Mutating a nanobody against YtzC

The target is the YtzC protein from Bacillales: MATRKSMDDFFQQCEDVIRFAQNEYNEANKQEHYNNDNYTEALNKIEETYNDLTGLAHSANGQQREQLHRMRLQLQQIQNSMILLDQ

The starting nanobody, numbered sequentially along its chain: EVQLVESGGGLVQPGRSLTLSCAASGFTVSDYIMGWYRQAPGKQRELVAAIRRDIGAYIDSVRGRFTISRDNAKNSIYLQMNSLRPEDTALYYCARTPLPYGSGDKYRYWGQGTQVTVSS

A model of the two together, with the target as the first chain:
């Protein structure tokens, strides 16, 4: 299933999700007036992306698996922060 | 009426394990972020772990040692505490926390707490 082009596209999508989530976390941290719809959307995208990473690991070569591992850790880190925020 | 009832605390030696339970009524635990807080004598209450859906989140001092989980059939959440240290001594509270930034009910609801004491 995963080709080099397909994997590169997926890695870009993961980076976009991480960036989106980091932005929403930062906005929520500042905030008296923050709208939580984007926050919830970011959490949902993280979960979806994490599941997609698991599926792609079977098709990945060694370099791709290393990159998937780093992205999994980044997703877990931001997810942990977002779930704990304002608790 | 929202109610949270903690149980499972006790006196244990360092390095041992305990499992805390929190039975919830008046709401469905899977609909909320649920958390465990603790308060040591003379300190402020601090968040220890939270669960959203099936994903647990932890503060650094307990990561790898504590695991939060949920049982929807029993409408309950749990905190598995391994490798307990004297610093973990505290009154532990189950909480239904507000979702980040104003979603739903803004109030945090607490149980009465269950005491965990880690001492030789």
């Amino acid at each position: 299933m995963a080709t080099r082009k397909s994997m590169d596209d997926f890695f870009q999508q993961c980076e976009d999700v991480i960036r989106f989530a980091q932005n929403e976390y930062n906005e929520a941290n500042k905030q008296e007036h923050y709208n939580n719809d984007n926050y919830t959307e970011a959490l949902n995208k993280i979960e979806e992306t994490y599941n997609d990473l698991t599926g792609l690991a079977h098709s990945a070569n060694g370099q791709q698996r290393e990159q998937l591992h780093r992205m999994r850790l980044q997703l877990q880190q931001i997810q942990n922060s977002m779930i704990l925020l304002d608790q | 009426e929202v109610q949270l009832v903690e149980s499972g605390g006790g006196l244990v030696q360092p390095g041992r394990s305990l499992t805390l339970s929190c039975a919830a009524s008046g709401f469905t635990v899977s609909d909320y972020i649920m958390g465990w807080y603790r308060q040591a004598p003379g300190k402020q209450r601090e968040l220890v772990a939270a669960i959203r859906r099936d994903i647990g989140a932890y503060i650094d001092s307990v990561r790898g040692r504590f695991t939060i989980s949920r049982d929807n059939a029993k409408n309950s959440i749990y905190l598995q505490m391994n490798s307990l240290r004297p610093e973990d001594t505290a009154l532990y509270y189950c909480a239904r926390t507000p979702l980040p930034y104003g979603s739903g009910d803004k109030y945090r609801y607490w149980g009465q707490g269950t005491q965990v004491t880690v001492s030789s």

All structures and effects on binding here are computed predictions, not measurements.

Problem: What does Y58M, in the nanobody's CDR2 loop, do?

Solution: The mutant ranks about the same, so the starting design stays. Y58 makes a backbone hydrogen bond to target N80, whereas M58 only grazes target L84. Elsewhere, binder Y37 and A50 gain contacts while R63 and P100 lose them, and these changes may offset each other.

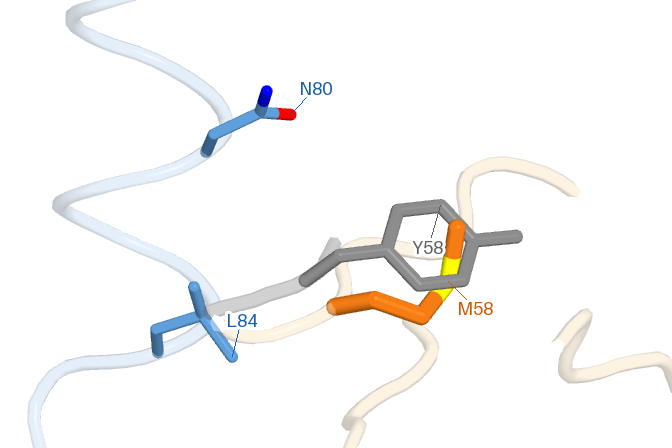
Y58M near target N80 and L84, with the old side chain gray, the new one orange and target residues blue. Dashes in these pictures mark polar contacts in a single prediction; the text counts only contacts that most of the models share.

Problem: How does I55V in CDR2 fare?

Solution: It ranks worse and is dropped. I55 rests against Q79 and I83 on a target helix. Valine is a carbon shorter and may reach them less well, though the mutant has no reliable pose to confirm this.

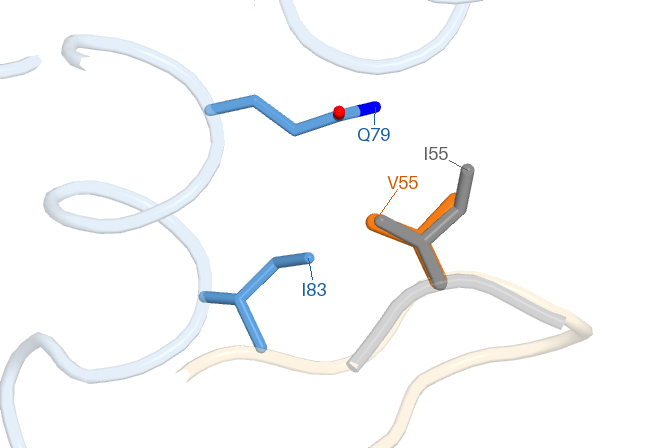
I55V laid onto the earlier design's pose, beside target Q79 and I83.

Problem: What happens with Y101F in CDR3?

Solution: The predicted effect is neutral, and tyrosine stays. Y101 lies against target Y39. Phenylalanine, which lacks the hydroxyl, keeps that contact and adds target Y34, N35 and N36, so touching more residues need not improve a design.

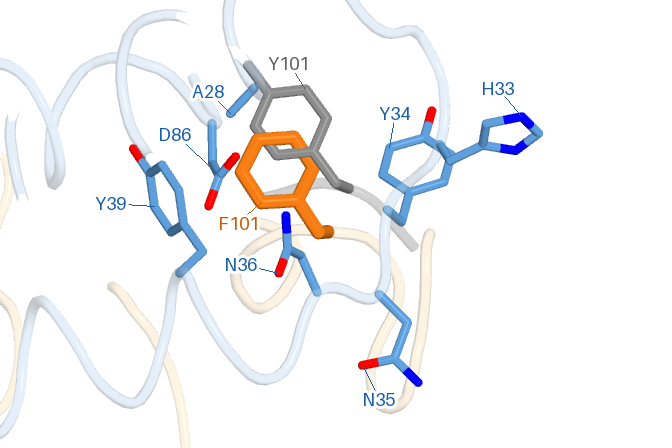
Y101F with target residues including Y34, N35, N36 and Y39.

Problem: What about R52F in CDR2 together with Y101R in CDR3?

Solution: The pair is predicted to be harmful and is discarded. Beforehand, R52 packs against target L43 and I83 and hydrogen bonds to N44, while Y101 touches target Y39. The mutant cannot be placed with confidence. Phenylalanine's inability to make that hydrogen bond may matter, but this mutant does not separate the two mutations.

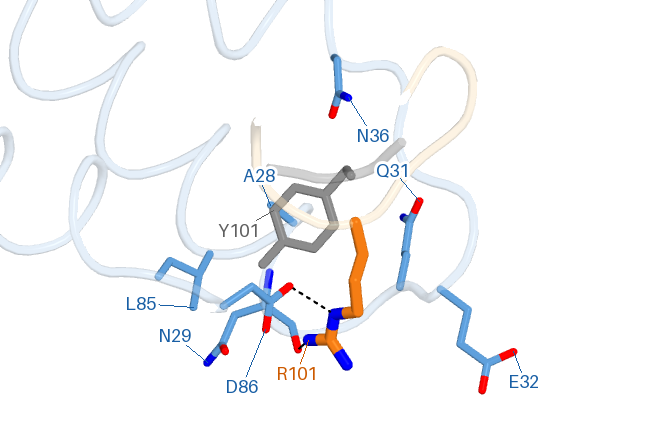
Y101R with target residues including N29, E32, N36 and D86.

Problem: How do T97H and Y107K, both in CDR3, affect the design?

Solution: The predicted effect is positive, making this the best design so far. Neither old residue has a steady contact with the target. H97 now brushes target L85, K107 still has no lasting partner, and binder P100 loses its packing on target Y39. These contacts do not explain the gain, and neither mutation can claim it alone.

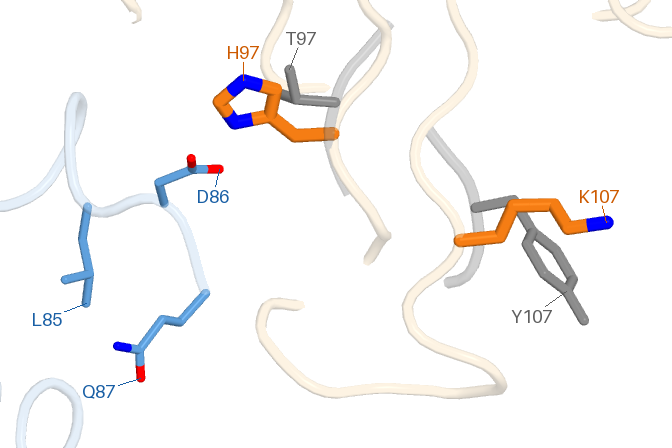
T97H and Y107K with target L85, D86 and Q87.

Problem: What does I33N in CDR1 do?

Solution: The mutant ranks better and is carried forward. I33 lightly touches target I83, whereas the polar N33 grazes target D86. Binder Y37 moves its hydrogen bond from target D86 to Q87, H97 packs against that same glutamine, and Y101 meets target D37. Binder R63 loses its hydrogen bond to target N80, and R108 its salt bridge to target D86. The benefit may come indirectly from this rearrangement.

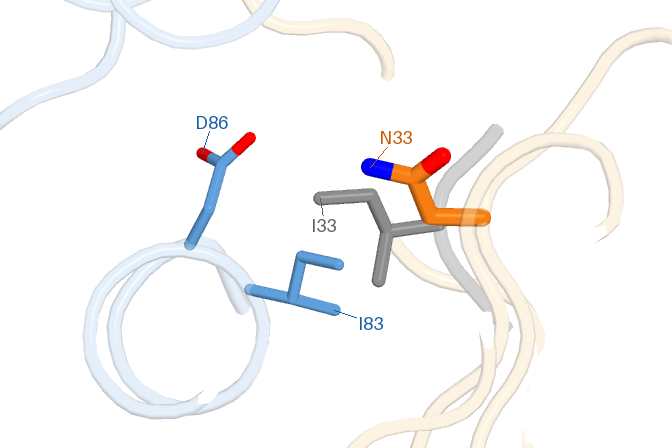
I33N near target I83 and D86.

Problem: What follows from P100G in CDR3?

Solution: The ranking hardly moves, so proline stays. P100 only skims target N35 and T40, and glycine makes no steady contact. Its neighbor Y101 trades target D37 and T40 for Y34, suggesting that this stretch of loop can settle in several comparable ways.

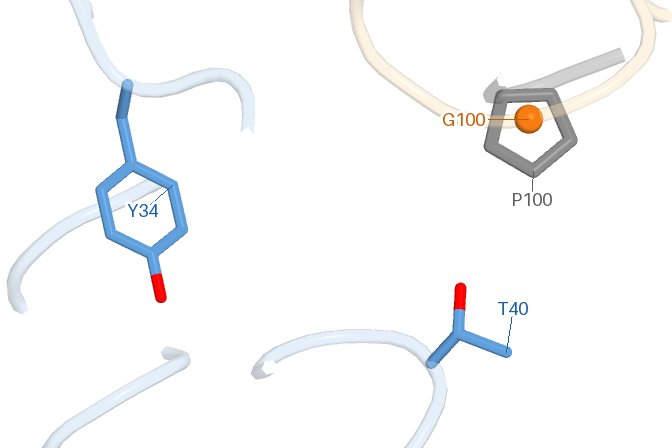
P100G with target Y34 and T40.

Problem: How does I55Y in CDR2 fare?

Solution: It is predicted to be helpful and joins the best design so far. I55 contacts target E47, Q79 and I83, while tyrosine keeps E47 and Q79 and exchanges I83 for Y50. The longer, aromatic side chain probably suits this patch by reaching the target's own tyrosine. The gain comes even though binder Y101 lets go of target T40 and moves to N35.

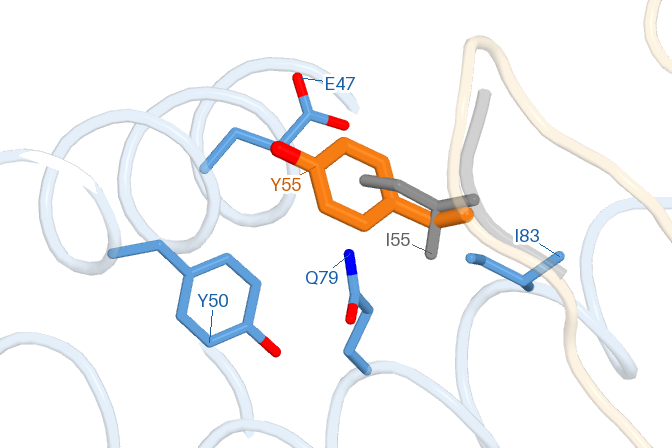
I55Y among target E47, Y50, Q79 and I83.

Problem: What happens with Y55L at the same position?

Solution: The mutant ranks far worse, and tyrosine stays. Leucine touches only target I83, giving up E47, Y50 and Q79, and binder Y101 loses its packing on target N35. Being hydrophobic seems insufficient here without a suitable shape and reach.

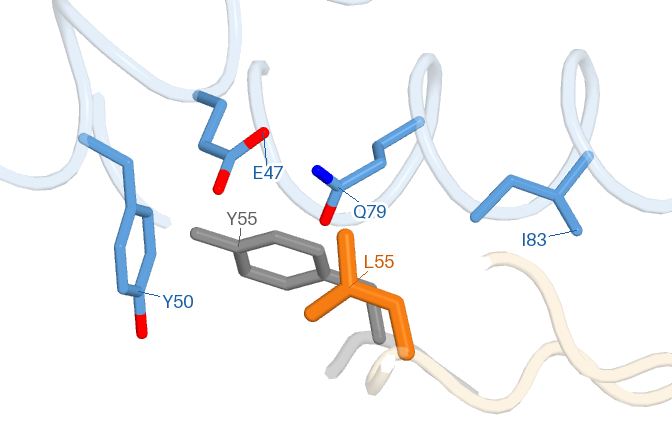
Y55L among target E47, Y50, Q79 and I83.

Problem: What does R52Y in CDR2 do?

Solution: Its predicted effect is negative, so arginine stays. Tyrosine preserves the packing against target L43 and I83 but loses the hydrogen bond to N44 and the salt bridge to E47. Binder Y37 also loses its bond to target Q87. Arginine probably fits because its hydrocarbon stem and charged tip serve both parts of a mixed surface.

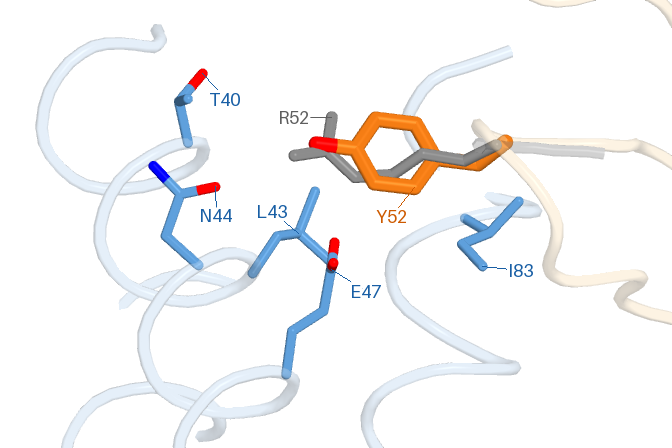
R52Y with target T40, L43, N44, E47 and I83.

Problem: How does the design respond to Y58L in CDR2?

Solution: The mutation is predicted to be very harmful and is dropped. The backbone hydrogen bond to target N80 disappears, and leucine finds no steady partner. The pose shifts, pulling binder Y55 off target E47 and binder Y101 off target N35. Methionine loses the same bond harmlessly in the starting design, so leucine's branched shape or the changed background may be responsible.

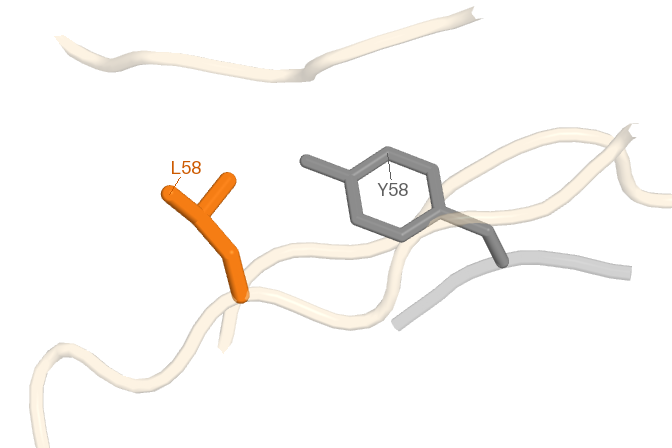
Y58L with the old binder laid onto the new pose and no target residue close enough to draw.

Problem: What about A50I in CDR2?

Solution: It ranks far worse, and alanine stays. A50 sits just within reach of target I83 and L84, and the isoleucine mutant has no dependable pose. What looks like a gap to fill may be too tight for a branched side chain.

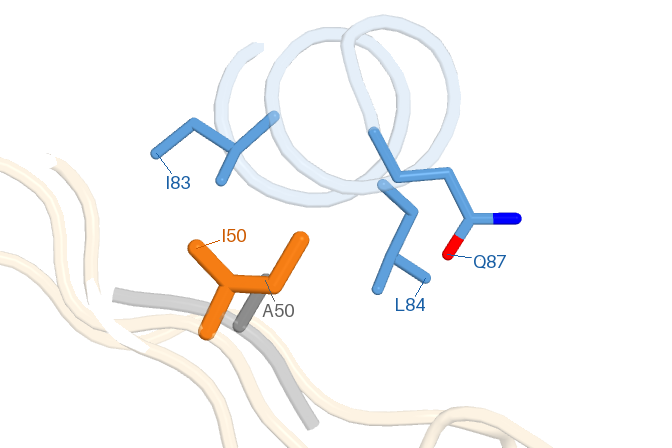
A50I near target I83, L84 and Q87.

Problem: What does H97S in CDR3 do?

Solution: It is predicted to be harmless but no improvement, so histidine stays. Serine replaces packing against target Q87 with a hydrogen bond to it. Binder A50 also gains contact with that glutamine, while Y37 loses its bond there and Y101 stops packing on target N35. Either way of engaging the glutamine seems to serve.

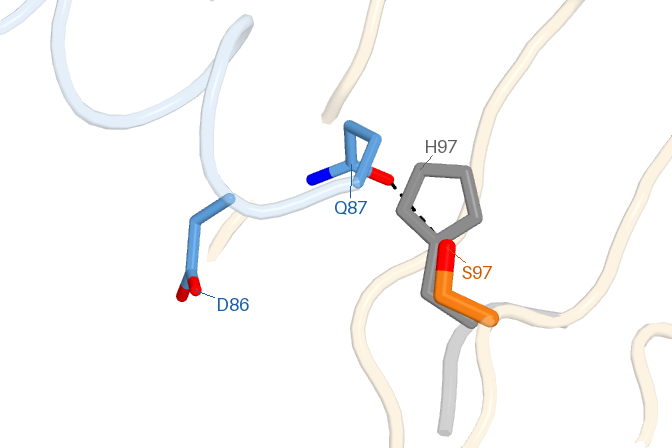
H97S beside target D86 and Q87.

Problem: How does A57W in CDR2 fare together with H97L in CDR3?

Solution: The predicted effect is strongly negative, and neither is kept. A57 nestles against target N80, I83 and L84, and H97 against target Q87. No trustworthy pose emerges for the mutant. Tryptophan may crowd the target helix, though leucine could also contribute.

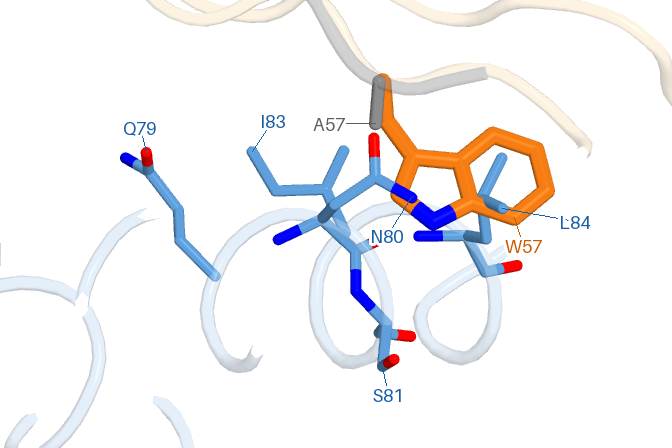
A57W laid onto the earlier design's pose, with target residues including N80, I83 and L84.

Problem: What happens with A57L alone?

Solution: This mutant ranks far worse and is set aside. Alanine's close fit against target N80, I83 and L84 gives way to an uncertain placement of the nanobody. The likely reason is that the helix leaves room for a methyl group and little more.

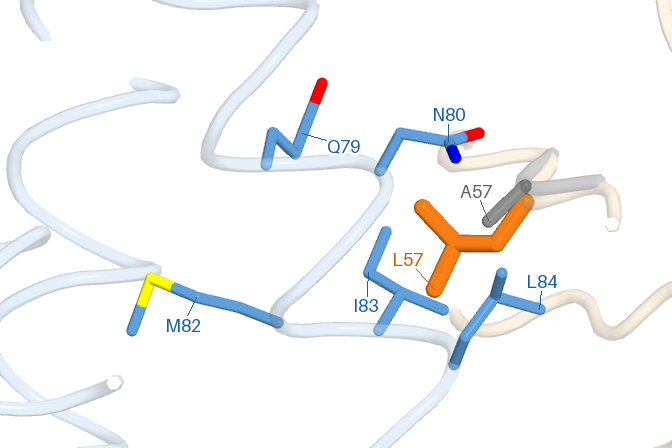
A57L laid onto the earlier design's pose, with target residues including N80, I83 and L84.

Problem: What do Y58W in CDR2 and Y101W in CDR3 do together?

Solution: They are predicted to be very harmful, so both tyrosines stay. Y58 has a backbone hydrogen bond to target N80, and Y101 has both a backbone bond and packing with target N35. The mutant yields no reliable pose. The earlier sensitivity of position 58 makes it the likelier cause, but neither tryptophan is tested alone.

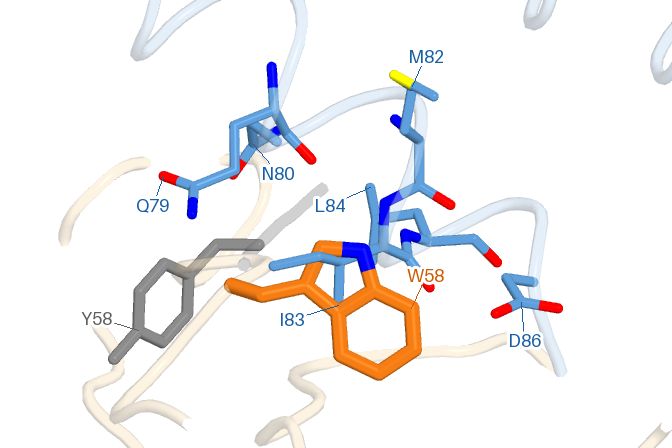
Y58W laid onto the earlier design's pose, with target residues including N80, I83 and L84.

Problem: How does Y101G in CDR3 fare?

Solution: It ranks about level with the best design so far and is not adopted. Glycine gives up the backbone bond and packing with target N35 and only brushes N36. The ring apparently adds little to predicted binding.

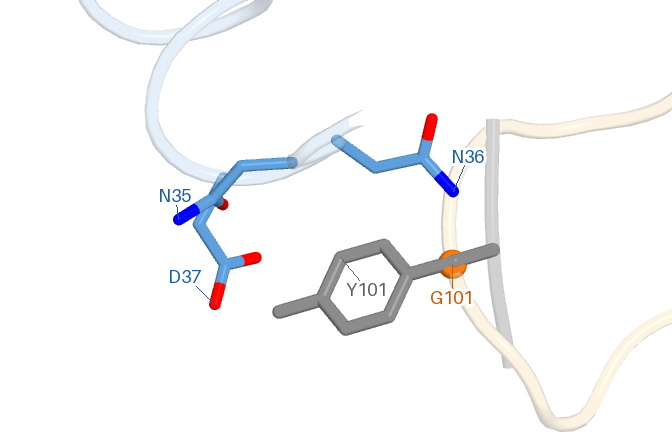
Y101G near target N35, N36 and D37.

Problem: What follows from R52V in CDR2?

Solution: The mutant ranks far worse, and arginine stays. R52 lies against target L43 and I83, hydrogen bonds to N44 and forms a salt bridge with E47. With valine, the nanobody's placement is uncertain, probably because this short, nonpolar side chain offers neither the reach nor the polar bonds.

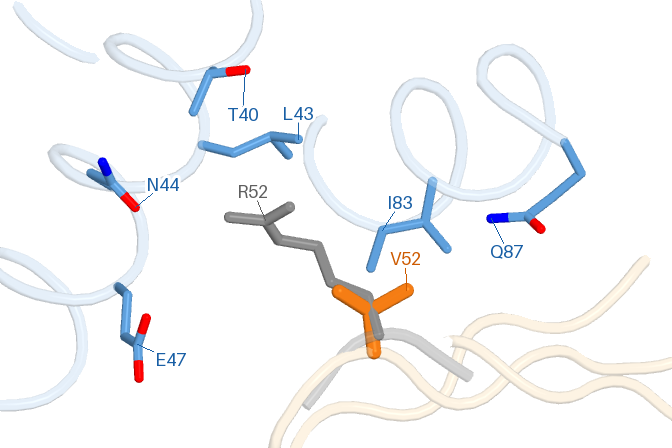
R52V with target residues including L43, N44, E47 and I83.

Problem: What does Y101R in CDR3 do by itself?

Solution: The predicted effect is neutral, and tyrosine stays. Arginine leaves target N35 to pack and form a salt bridge with D37, and binder P100 gains a backbone hydrogen bond to target N36. The new bonds may simply replace the old. This tolerance also points to R52F as the trouble in the earlier pair, although the background differs.

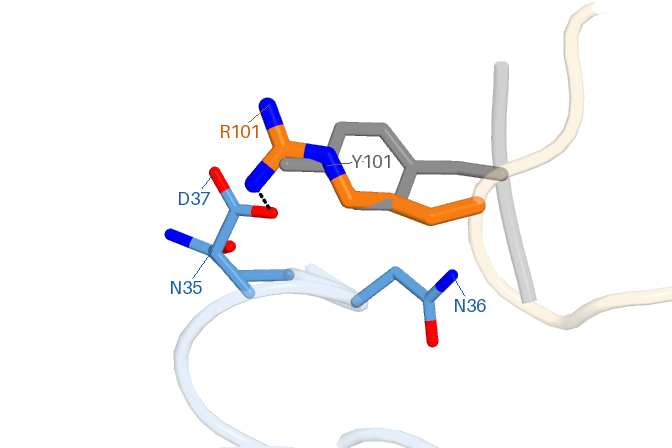
Y101R near target N35, N36 and D37.

The best design overall carries I33N, I55Y, T97H and Y107K. It ranks far better than the start, and its interface is predicted with moderate confidence. Its sequence is: EVQLVESGGGLVQPGRSLTLSCAASGFTVSDYNMGWYRQAPGKQRELVAAIRRDYGAYIDSVRGRFTISRDNAKNSIYLQMNSLRPEDTALYYCARHPLPYGSGDKKRYWGQGTQVTVSS

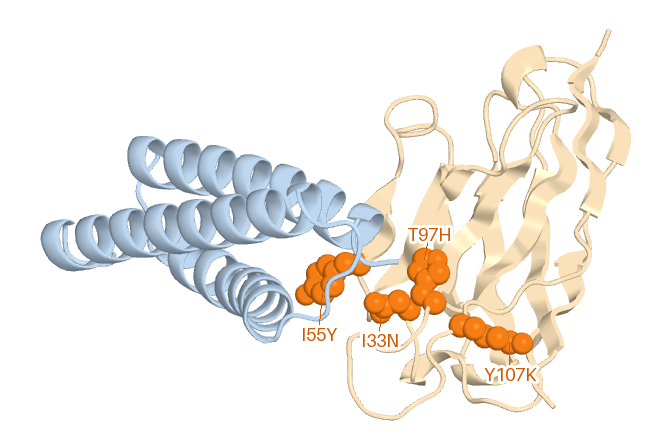
The whole final complex, with the target pale blue, the binder pale orange and the side chains that differ from the start as orange spheres.

The predictions favor a binder that holds the YtzC helices mainly through CDR2. Position 52 prefers arginine, which lies against target L43 and I83 and, like its neighbor R53, bonds to target N44 and E47. Position 55 does best with tyrosine reaching target E47, Y50 and Q79. Positions 50 and 57 favor small alanines facing target I83 and L84, and position 58 is safest as tyrosine, with its backbone bond to target N80.

Around this core, the predictions favor asparagine at binder position 33 and the H97 and K107 pair, with serine at 97 engaging target Q87 about as well. Binder positions 100 and 101 tolerate the single mutations tried without benefiting. The changes predicted to be worth avoiding are uncharged replacements at 52, valine or leucine at 55, added bulk at 50 or 57, and leucine or possibly tryptophan at 58.